Substitutions in a minibinder against a SocA-like Panacea domain

The target is an antitoxin SocA-like Panacea domain-containing protein, and the sequence used here may represent just one domain of it.

Target sequence: MNNKDMIKLERPYNAMDVANHVVQYFIDTNHKIPNLLLLKILYYLQADSLRQLGTPLFNGKIEKWGYGPVEPEVYSYFKSYGAAPIDSTAQYVEIGNDGSWHLINPINRQLQSQDVSVINKLANEIYNKYGDKPFQLVSKTHKEPMWSKDESKIRSGAMHIPYDNEEIREYFSNQGNWPWEN

Starting design, a minibinder of 69 residues: MATREEKLEALKELKEMLDRLLKALEYVKKFVDDPEALEYIEDGFDEAILGMQVVIAAYEEYVIKGEEE

Co-folded model of the target and the binder:
């Protein structure tokens, strides 16, 4: 370790570390994104890791909400931006296995370089196609069977229905189902 | 048919409604001590907040950008 407290992270990441990376990438490239688009990007980043590697990119569950897939912790930390572009990474609280609380500052945390390359490429592709039409991206997620099979429950007010990572992996491992070029 | 100025004013109203929802949530949370009650209240607000983000996105895409051809 250098004489700084730089933390090199290991897979699967905390979802907030991936979110903060994506946020910072779009800040640095002058293409700041709103929370709605961030949530859908994270879903497809997780799906890409599951289809390519068989393992999740980040821990935790993505949930089926009325407007498609949501990682609820990321949503909670960035919802205060409303519809406005996100202009800063967020500190977040991590609870250790012993129940202890840790405030995490994203500045000194690094994803693995091979993951950064893949993340940036897919995030940029999604931004280029849907950055100015995030509602159409929501509509796209509604047509995927993992969401649509539960539509009646979701419309009836059930919240926090989790996506099953194996269903995500299986669906997007079929070449015809993956919507991105990478 | 509505003018562009009227359509932009409606967009402004939608954004103000979203801001009021965000502020109301933070205010109400100060007074809720019961964790189960807090979860119900936050879930309801979170549904409304995300819904308003989507409404604004759809309105921008179909009403504002639709005029730009």
């Amino acid at each position: 370790m250098n004489n700084k407290d730089m933390i090199k992270l290991e897979r699967p990441y905390n979802a907030m570390d991936v979110a903060n990376h994506v946020v910072q990438y779009f800040i640095d490239t002058n293409h700041k994104i709103p929370n709605l688009l961030l949530l859908k990007i994270l879903y497809y980043l997780q799906a890409d890791s599951l289809r390519q590697l068989g393992t999740p990119l980040f821990n935790g569950k993505i949930e089926k909400w009325g407007y498609g897939p949501v990682e609820p912790e990321v949503y909670s930390y960035f919802k205060s931006y409303g519809a406005a572009p996100i202009d800063s990474t967020a500190q977040y609280v991590e609870i250790g296995n012993d129940g202890s609380w840790h405030l995490i500052n994203p500045i000194n945390r690094q994803l693995q370089s091979q993951d950064v390359s893949v993340i940036n490429k897919l995030a940029n592709e999604i931004y280029n196609k849907y950055g100015d039409k995030p509602f159409q991206l929501v509509s796209k997620t509604h047509k995927e069977p993992m969401w649509s099979k539960d539509e009646s429950k979701i419309r009836s007010g059930a919240m926090h229905i989790p996506y099953d990572n194996e269903e995500i992996r299986e669906y997007f491992s079929n070449q015809g189902n993956w919507p991105w070029e990478n | 048919m509505a003018t562009r100025e009227e359509k932009l004013e409606a967009l402004k109203e939608l954004k103000e409604m979203l801001d009021r929802l965000l502020k109301a949530l933070e205010y109400v949370k100060k007074f809720v001590d019961d964790p189960e009650a807090l979860e119900y209240i936050e879930d309801g607000f979170d549904e409304a907040i995300l819904g308003m983000q989507v409404v604004i996105a759809a309105y921008e895409e179909y009403v504002i950008k639709g005029e730009e051809e």

The site on the target has a largely aromatic centre, formed by Leu36, Trp65, Tyr67, Tyr75 and Phe135. Around it lie the stretch from Lys79 to Ala83, the loop residues Asp132 and Lys133, and another loop carrying Met159 and His160. The starting binder meets this surface mainly with its second helix, supported by its first. All structures and changes in binding described here come from calculation, and none from measurement.

Design 1. Binder Asp46 to Pro. In the second helix, the aspartate lies against target Trp65 and Tyr75, hydrogen bonds to Tyr75 and forms a salt bridge with Lys79. The design is predicted to bind far worse, and the starting design remains the running best. The calculation cannot place the altered binder reliably, so its contacts are unknown. Proline lacks both the carboxylate and a backbone NH, and probably removes the polar interactions while distorting the helix.

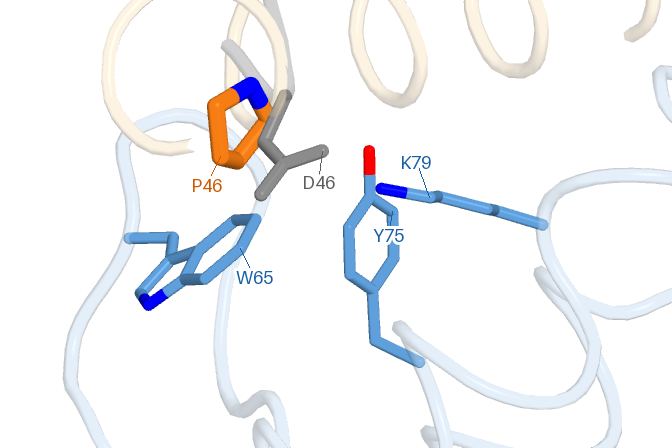
Binder Asp46 to Pro, with the old side chain in gray, the new one in orange, and target Trp65, Tyr75 and Lys79 in blue. Dashes in these pictures mark polar contacts in a single prediction; the description keeps to bonds found in a majority of the models.

Design 2. Binder Lys65 to Asn. This lysine, near the end of the second helix, donates a hydrogen bond to the backbone of target Asp132. Computed binding is essentially unchanged, and the substitution is not kept. Asparagine only grazes Asp132, which suggests that the original bond contributes little, as is common where water competes for the same groups.

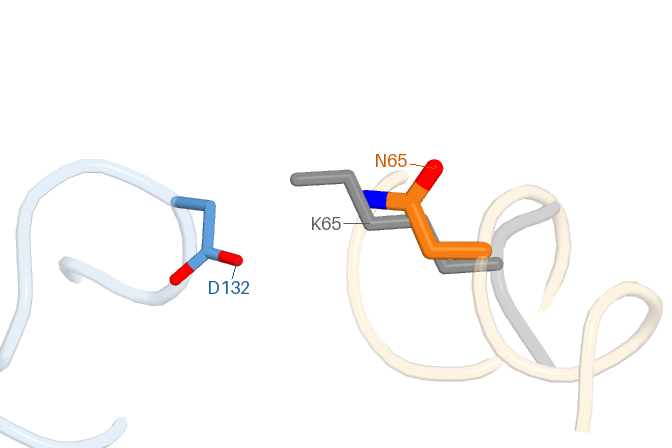
Binder Lys65 to Asn beside target Asp132.

Design 3. Binder Leu22 to Ser. The leucine extends from the first helix to rest against target Lys79 and Ser80. The calculation disfavors the substitution, so leucine stays. Serine makes no lasting contact with the target, although binder Glu47 now meets target Trp65. A small polar side chain probably cannot cover the surface that leucine buries.

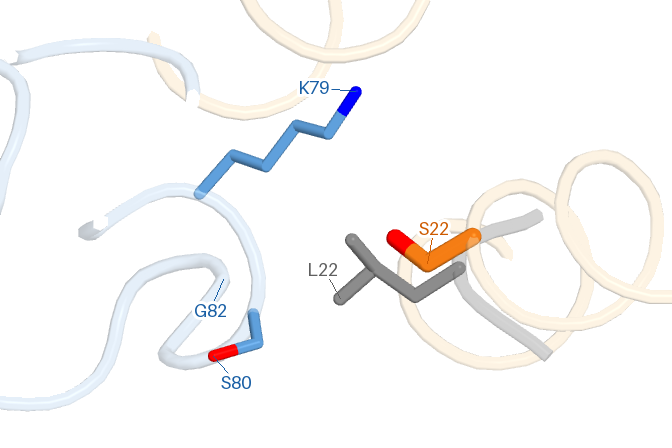
Binder Leu22 to Ser near target Lys79, Ser80 and Gly82.

Design 4. Binder Gln53 to Met. Midway along the second helix, the glutamine touches target Gly82 and hydrogen bonds to its backbone. Computed binding goes up, and this design becomes the running best. Methionine gives up the hydrogen bond but lies against both Gly82 and Lys79. Its flexible nonpolar chain may suit the hydrocarbon part of that lysine, and it costs less to remove from water than an amide.

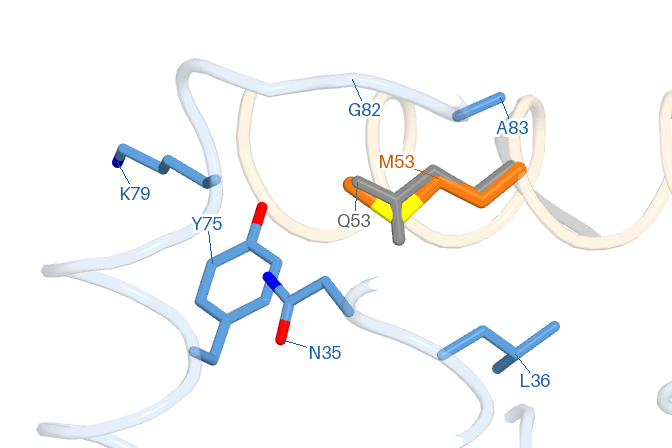
Binder Gln53 to Met among target Asn35, Leu36, Tyr75, Lys79, Gly82 and Ala83.

Design 5. Binder Met53 to Asn. The methionine just introduced contacts target Lys79 and Gly82. This design is predicted to bind worse than the running best, and Met53 is retained. Asparagine touches target Ala83 in place of those two residues. Taken with glutamine, the result suggests that the position benefits from both reach and nonpolar character.

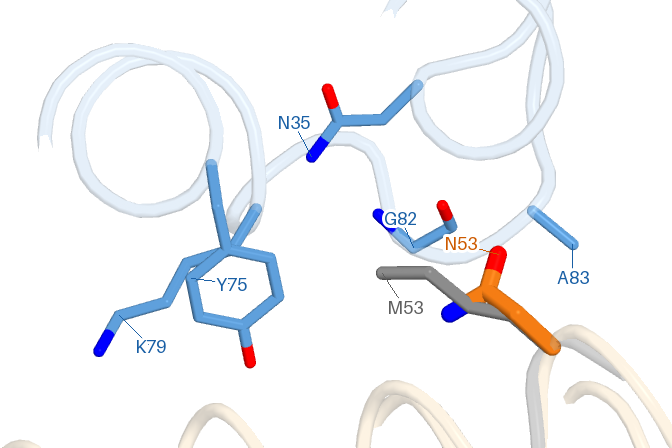
Binder Met53 to Asn with target Asn35, Tyr75, Lys79, Gly82 and Ala83.

Design 6. Binder Leu18 to Ala. This first-helix leucine covers Gly82 and Ala83 in a target loop. The substitution is predicted to be severely damaging and is dropped. Alanine has no persistent target contact, and a new hydrogen bond from binder Glu47 to the backbone of target Gly66 does not compensate. Because glycine and alanine offer so little side chain, the binder probably has to supply the bulk that closes the gap.

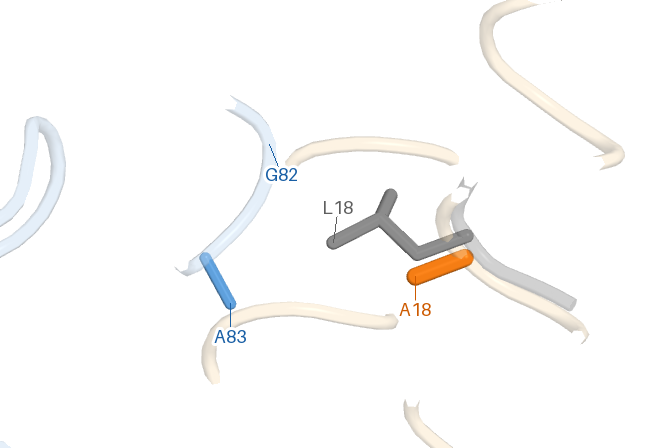
Binder Leu18 to Ala opposite target Gly82 and Ala83.

Design 7. Binder Lys65 to His. The lysine's partner is again the backbone of target Asp132. Predicted binding stays about level, and the running best keeps lysine. Histidine, like asparagine, makes only marginal contact with Asp132, reinforcing the inference that little depends on this hydrogen bond.

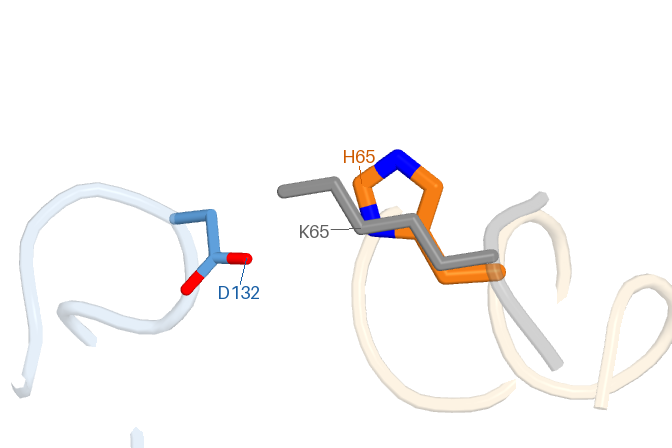
Binder Lys65 to His beside target Asp132.

Design 8. Binder Leu18 to Phe. The residue replaced is the leucine over target Gly82 and Ala83. Computed binding goes down sharply, so Leu18 remains. Phenylalanine still touches both residues, but other contacts shift. Binder Leu22 loses target Lys79 and binder Leu50 loses target Tyr75, while binder Ile49 and Met53 gain target Lys79 and Asn35, respectively. The ring may push the binder into a poorer seating. With alanine also disfavored, the position appears to need a particular size and shape.

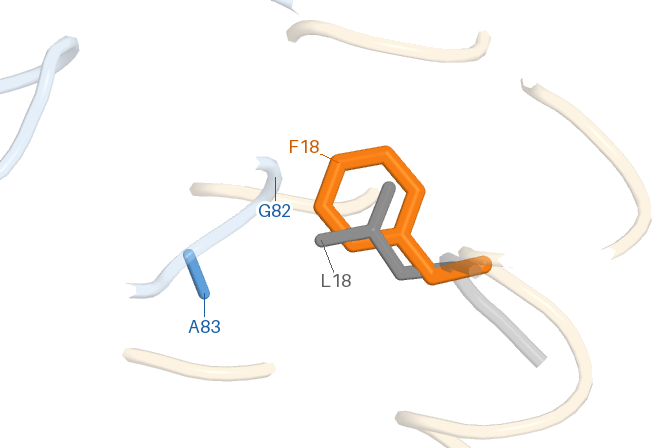
Binder Leu18 to Phe opposite target Gly82 and Ala83.

Design 9. Binder Asp43 to Asn. Early in the second helix, the aspartate touches target Met159 and His160 and hydrogen bonds to the histidine. The substitution is predicted to be tolerated, with no clear gain, and is not carried forward. Asparagine retains only Met159. Meanwhile binder Glu39 hydrogen bonds to target His160, and binder Tyr40 and Glu47 meet target Met159 and Trp65, respectively. These neighbours may make up for what is lost.

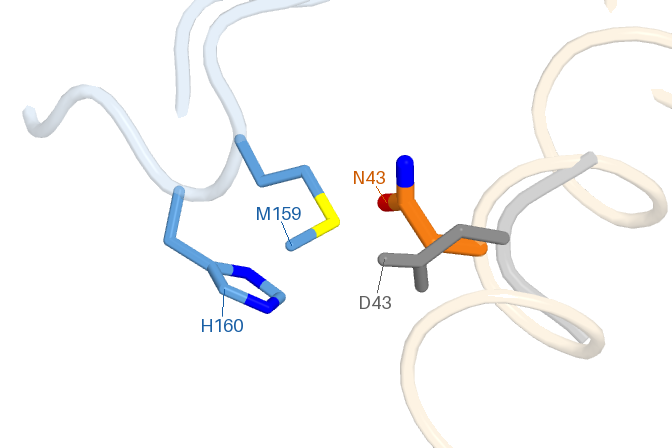
Binder Asp43 to Asn next to target Met159 and His160.

Design 10. Binder Gly44 to Leu. This second-helix glycine has no consistent contact with the target. The design is favored by the calculation and becomes the running best, carrying Leu44 alongside Met53. Leucine reaches target Met159, and binder Glu42 gains a salt bridge with target Lys79. Farther along, binder Glu61 trades some interactions with target Gln136 for contact with target Phe135 and a hydrogen bond to its backbone. The gain could come from these contacts or from a steadier helix, since leucine favors helical structure much more than glycine does.

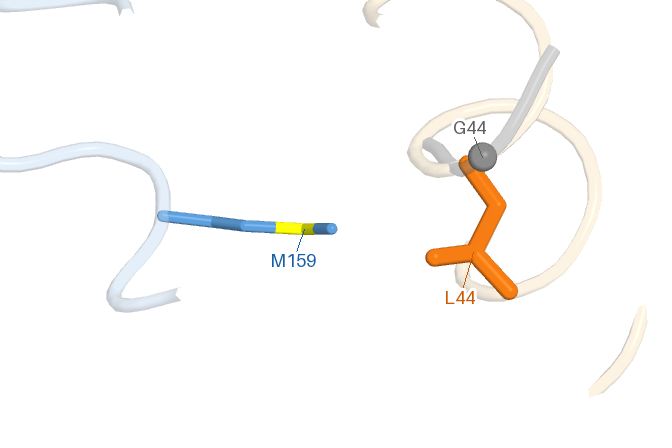
Binder Gly44 to Leu near target Met159.

Design 11. Binder Glu61 to Ile. Late in the second helix, the glutamate lies against target Lys133 and Phe135 and hydrogen bonds to the backbone of Phe135 and Gln136. Computed binding goes down, leaving the running best as it is. Isoleucine touches target Asp132 and Phe135. Binder Ala57 gains target Pro134, while binder Val54 and Lys65 lose contact with Phe135 and Asp132, respectively. A likely cost is that a nonpolar side chain cannot satisfy the backbone groups here.

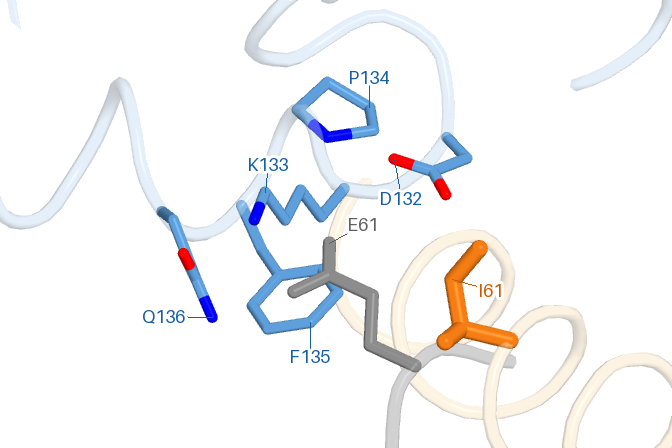
Binder Glu61 to Ile along target Asp132 through Gln136.

Design 12. Binder Lys15 to Tyr. The lysine sits in the first helix without regularly engaging the target. The calculation finds little difference, and the substitution is not adopted. Tyrosine reaches target Ala83, while binder Leu22 loses target Ser80. The two changes may offset each other, or both may be minor.

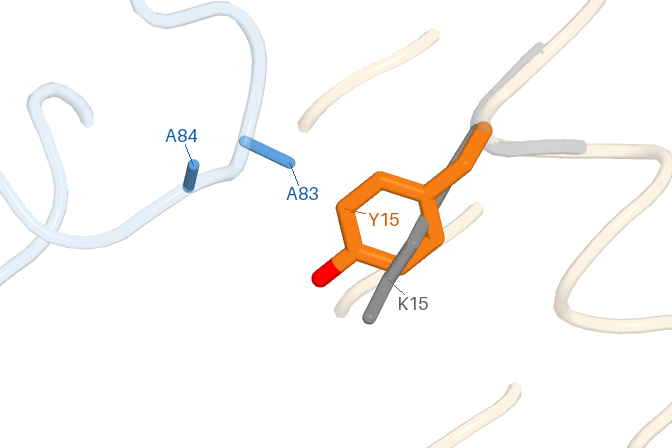
Binder Lys15 to Tyr near target Ala83 and Ala84.

Design 13. Binder Glu61 to Asn. As before, the glutamate contacts target Lys133 and Phe135 and bonds to the backbone of Phe135 and Gln136. This design is predicted to bind better, and Asn61 joins Leu44 and Met53 in the running best. Asparagine stays against Phe135 and hydrogen bonds to the backbone of target Asp132. Binder Ala57 gains target Pro134 and binder Val54 loses Phe135, but both shifts also occur with isoleucine and cannot alone explain the gain. More plausibly, a short neutral amide bonds to the backbone without bringing a negative charge near Asp132.

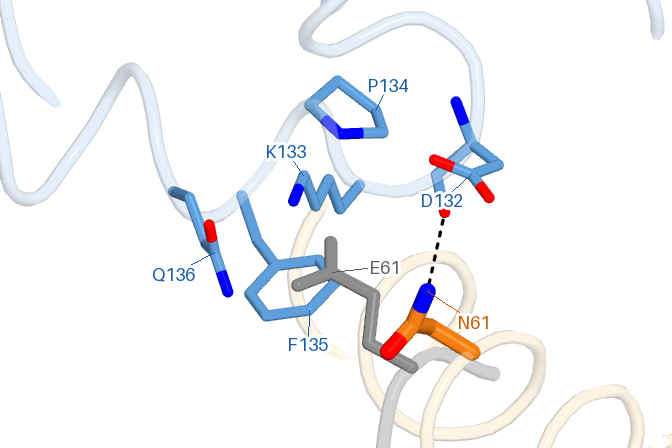
Binder Glu61 to Asn along target Asp132 through Gln136.

Design 14. Binder Glu39 to Lys. Toward the start of the second helix, the glutamate only brushes target His160. Computed binding hardly moves, so Glu39 stays. Lysine forms a hydrogen bond with His160, and binder Leu22 loses target Ser80. That either charge is accepted suggests a peripheral role for this position.

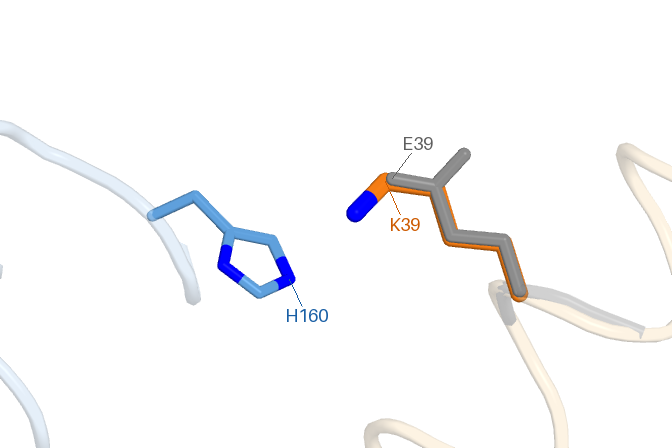
Binder Glu39 to Lys beside target His160.

Design 15. Binder Val54 to Lys. From the second helix, the valine nestles against target Leu36 and Tyr67. The substitution is strongly disfavored by the calculation and is discarded. Lysine keeps Tyr67 and extends to target Phe135 and Val138, but loses Leu36. These surroundings are largely nonpolar, so the penalty probably comes from burying a charge without a partner, perhaps with some crowding.

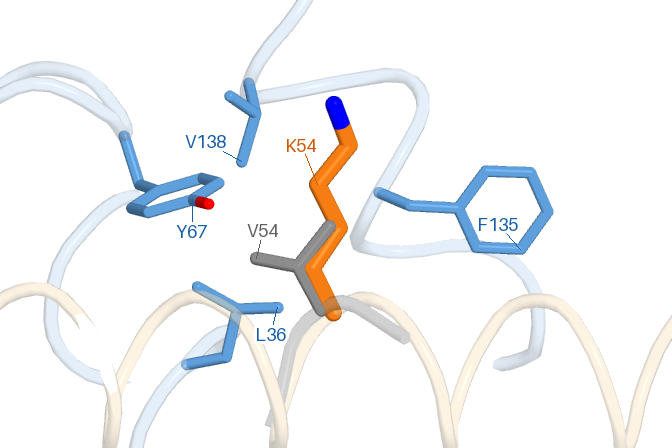
Binder Val54 to Lys among target Leu36, Tyr67, Phe135 and Val138.

Design 16. Binder Ala58 to Glu. The methyl group of this second-helix alanine rests against target Phe135. The design is predicted to bind much worse, and alanine is retained. Glutamate touches target Pro134 and Phe135 and hydrogen bonds to the Phe135 backbone. However, binder Asn61 and Tyr62 both lose Phe135, with Asn61 settling against target Asp132. The larger, charged side chain seems to disrupt the fit around the ring at a cost that its hydrogen bond cannot repay.

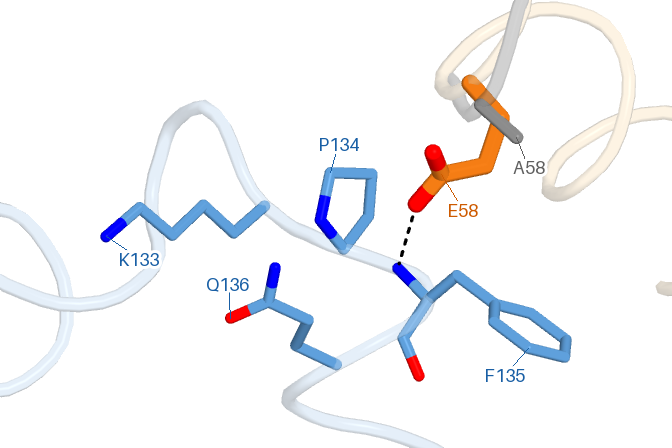
Binder Ala58 to Glu near target Lys133, Pro134, Phe135 and Gln136.

The best design overall is design 13, which combines Gly44 to Leu, Gln53 to Met and Glu61 to Asn. It is predicted to bind far better than the starting design, and its interface is modelled with confidence.

Final sequence: MATREEKLEALKELKEMLDRLLKALEYVKKFVDDPEALEYIEDLFDEAILGMMVVIAAYENYVIKGEEE

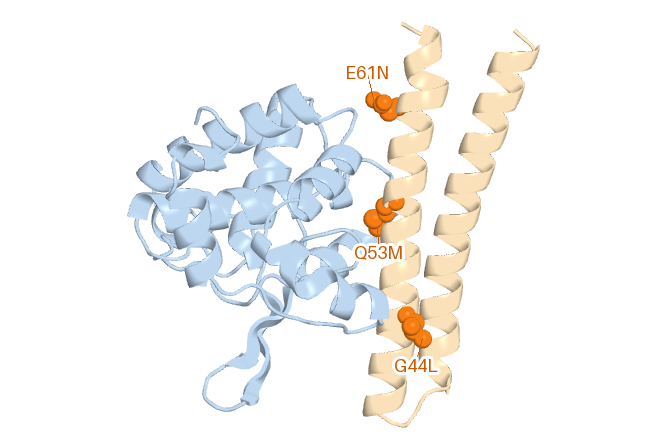
The whole final complex, with the target in pale blue, the binder in pale orange, and the substituted binder side chains Leu44, Met53 and Asn61 as orange spheres.

The predictions favor a binder that lays a helix across the target's aromatic centre with closely fitting nonpolar side chains. On the binder, Val54 faces target Leu36 and Tyr67, and the small Ala58 appears to leave room for its neighbours around target Phe135. Binder Leu50 and Tyr62 also contact this surface, though neither is tested by substitution. Over target Lys79 to Ala83, the calculation prefers leucines at binder positions 18 and 22 and a long, flexible, nonpolar residue such as methionine at 53.

Among the polar positions, the predictions favor keeping binder Asp46 against target Tyr75 and Lys79, although a proline substitution cannot separate the side chain's role from the backbone's. At binder position 61 they favor a short, neutral side chain that can hydrogen bond to the target backbone. Leucine is preferred to glycine at position 44, possibly for helix stability, since its contact with target Met159 does not persist in the final model. Binder positions 15, 39, 43 and 65 accept the substitutions tried, with little predicted effect.

The predictions argue against proline at binder position 46, long charged residues at 54 and 58, a much smaller or bulkier residue at 18, short polar residues at 22 and 53, and isoleucine at 61.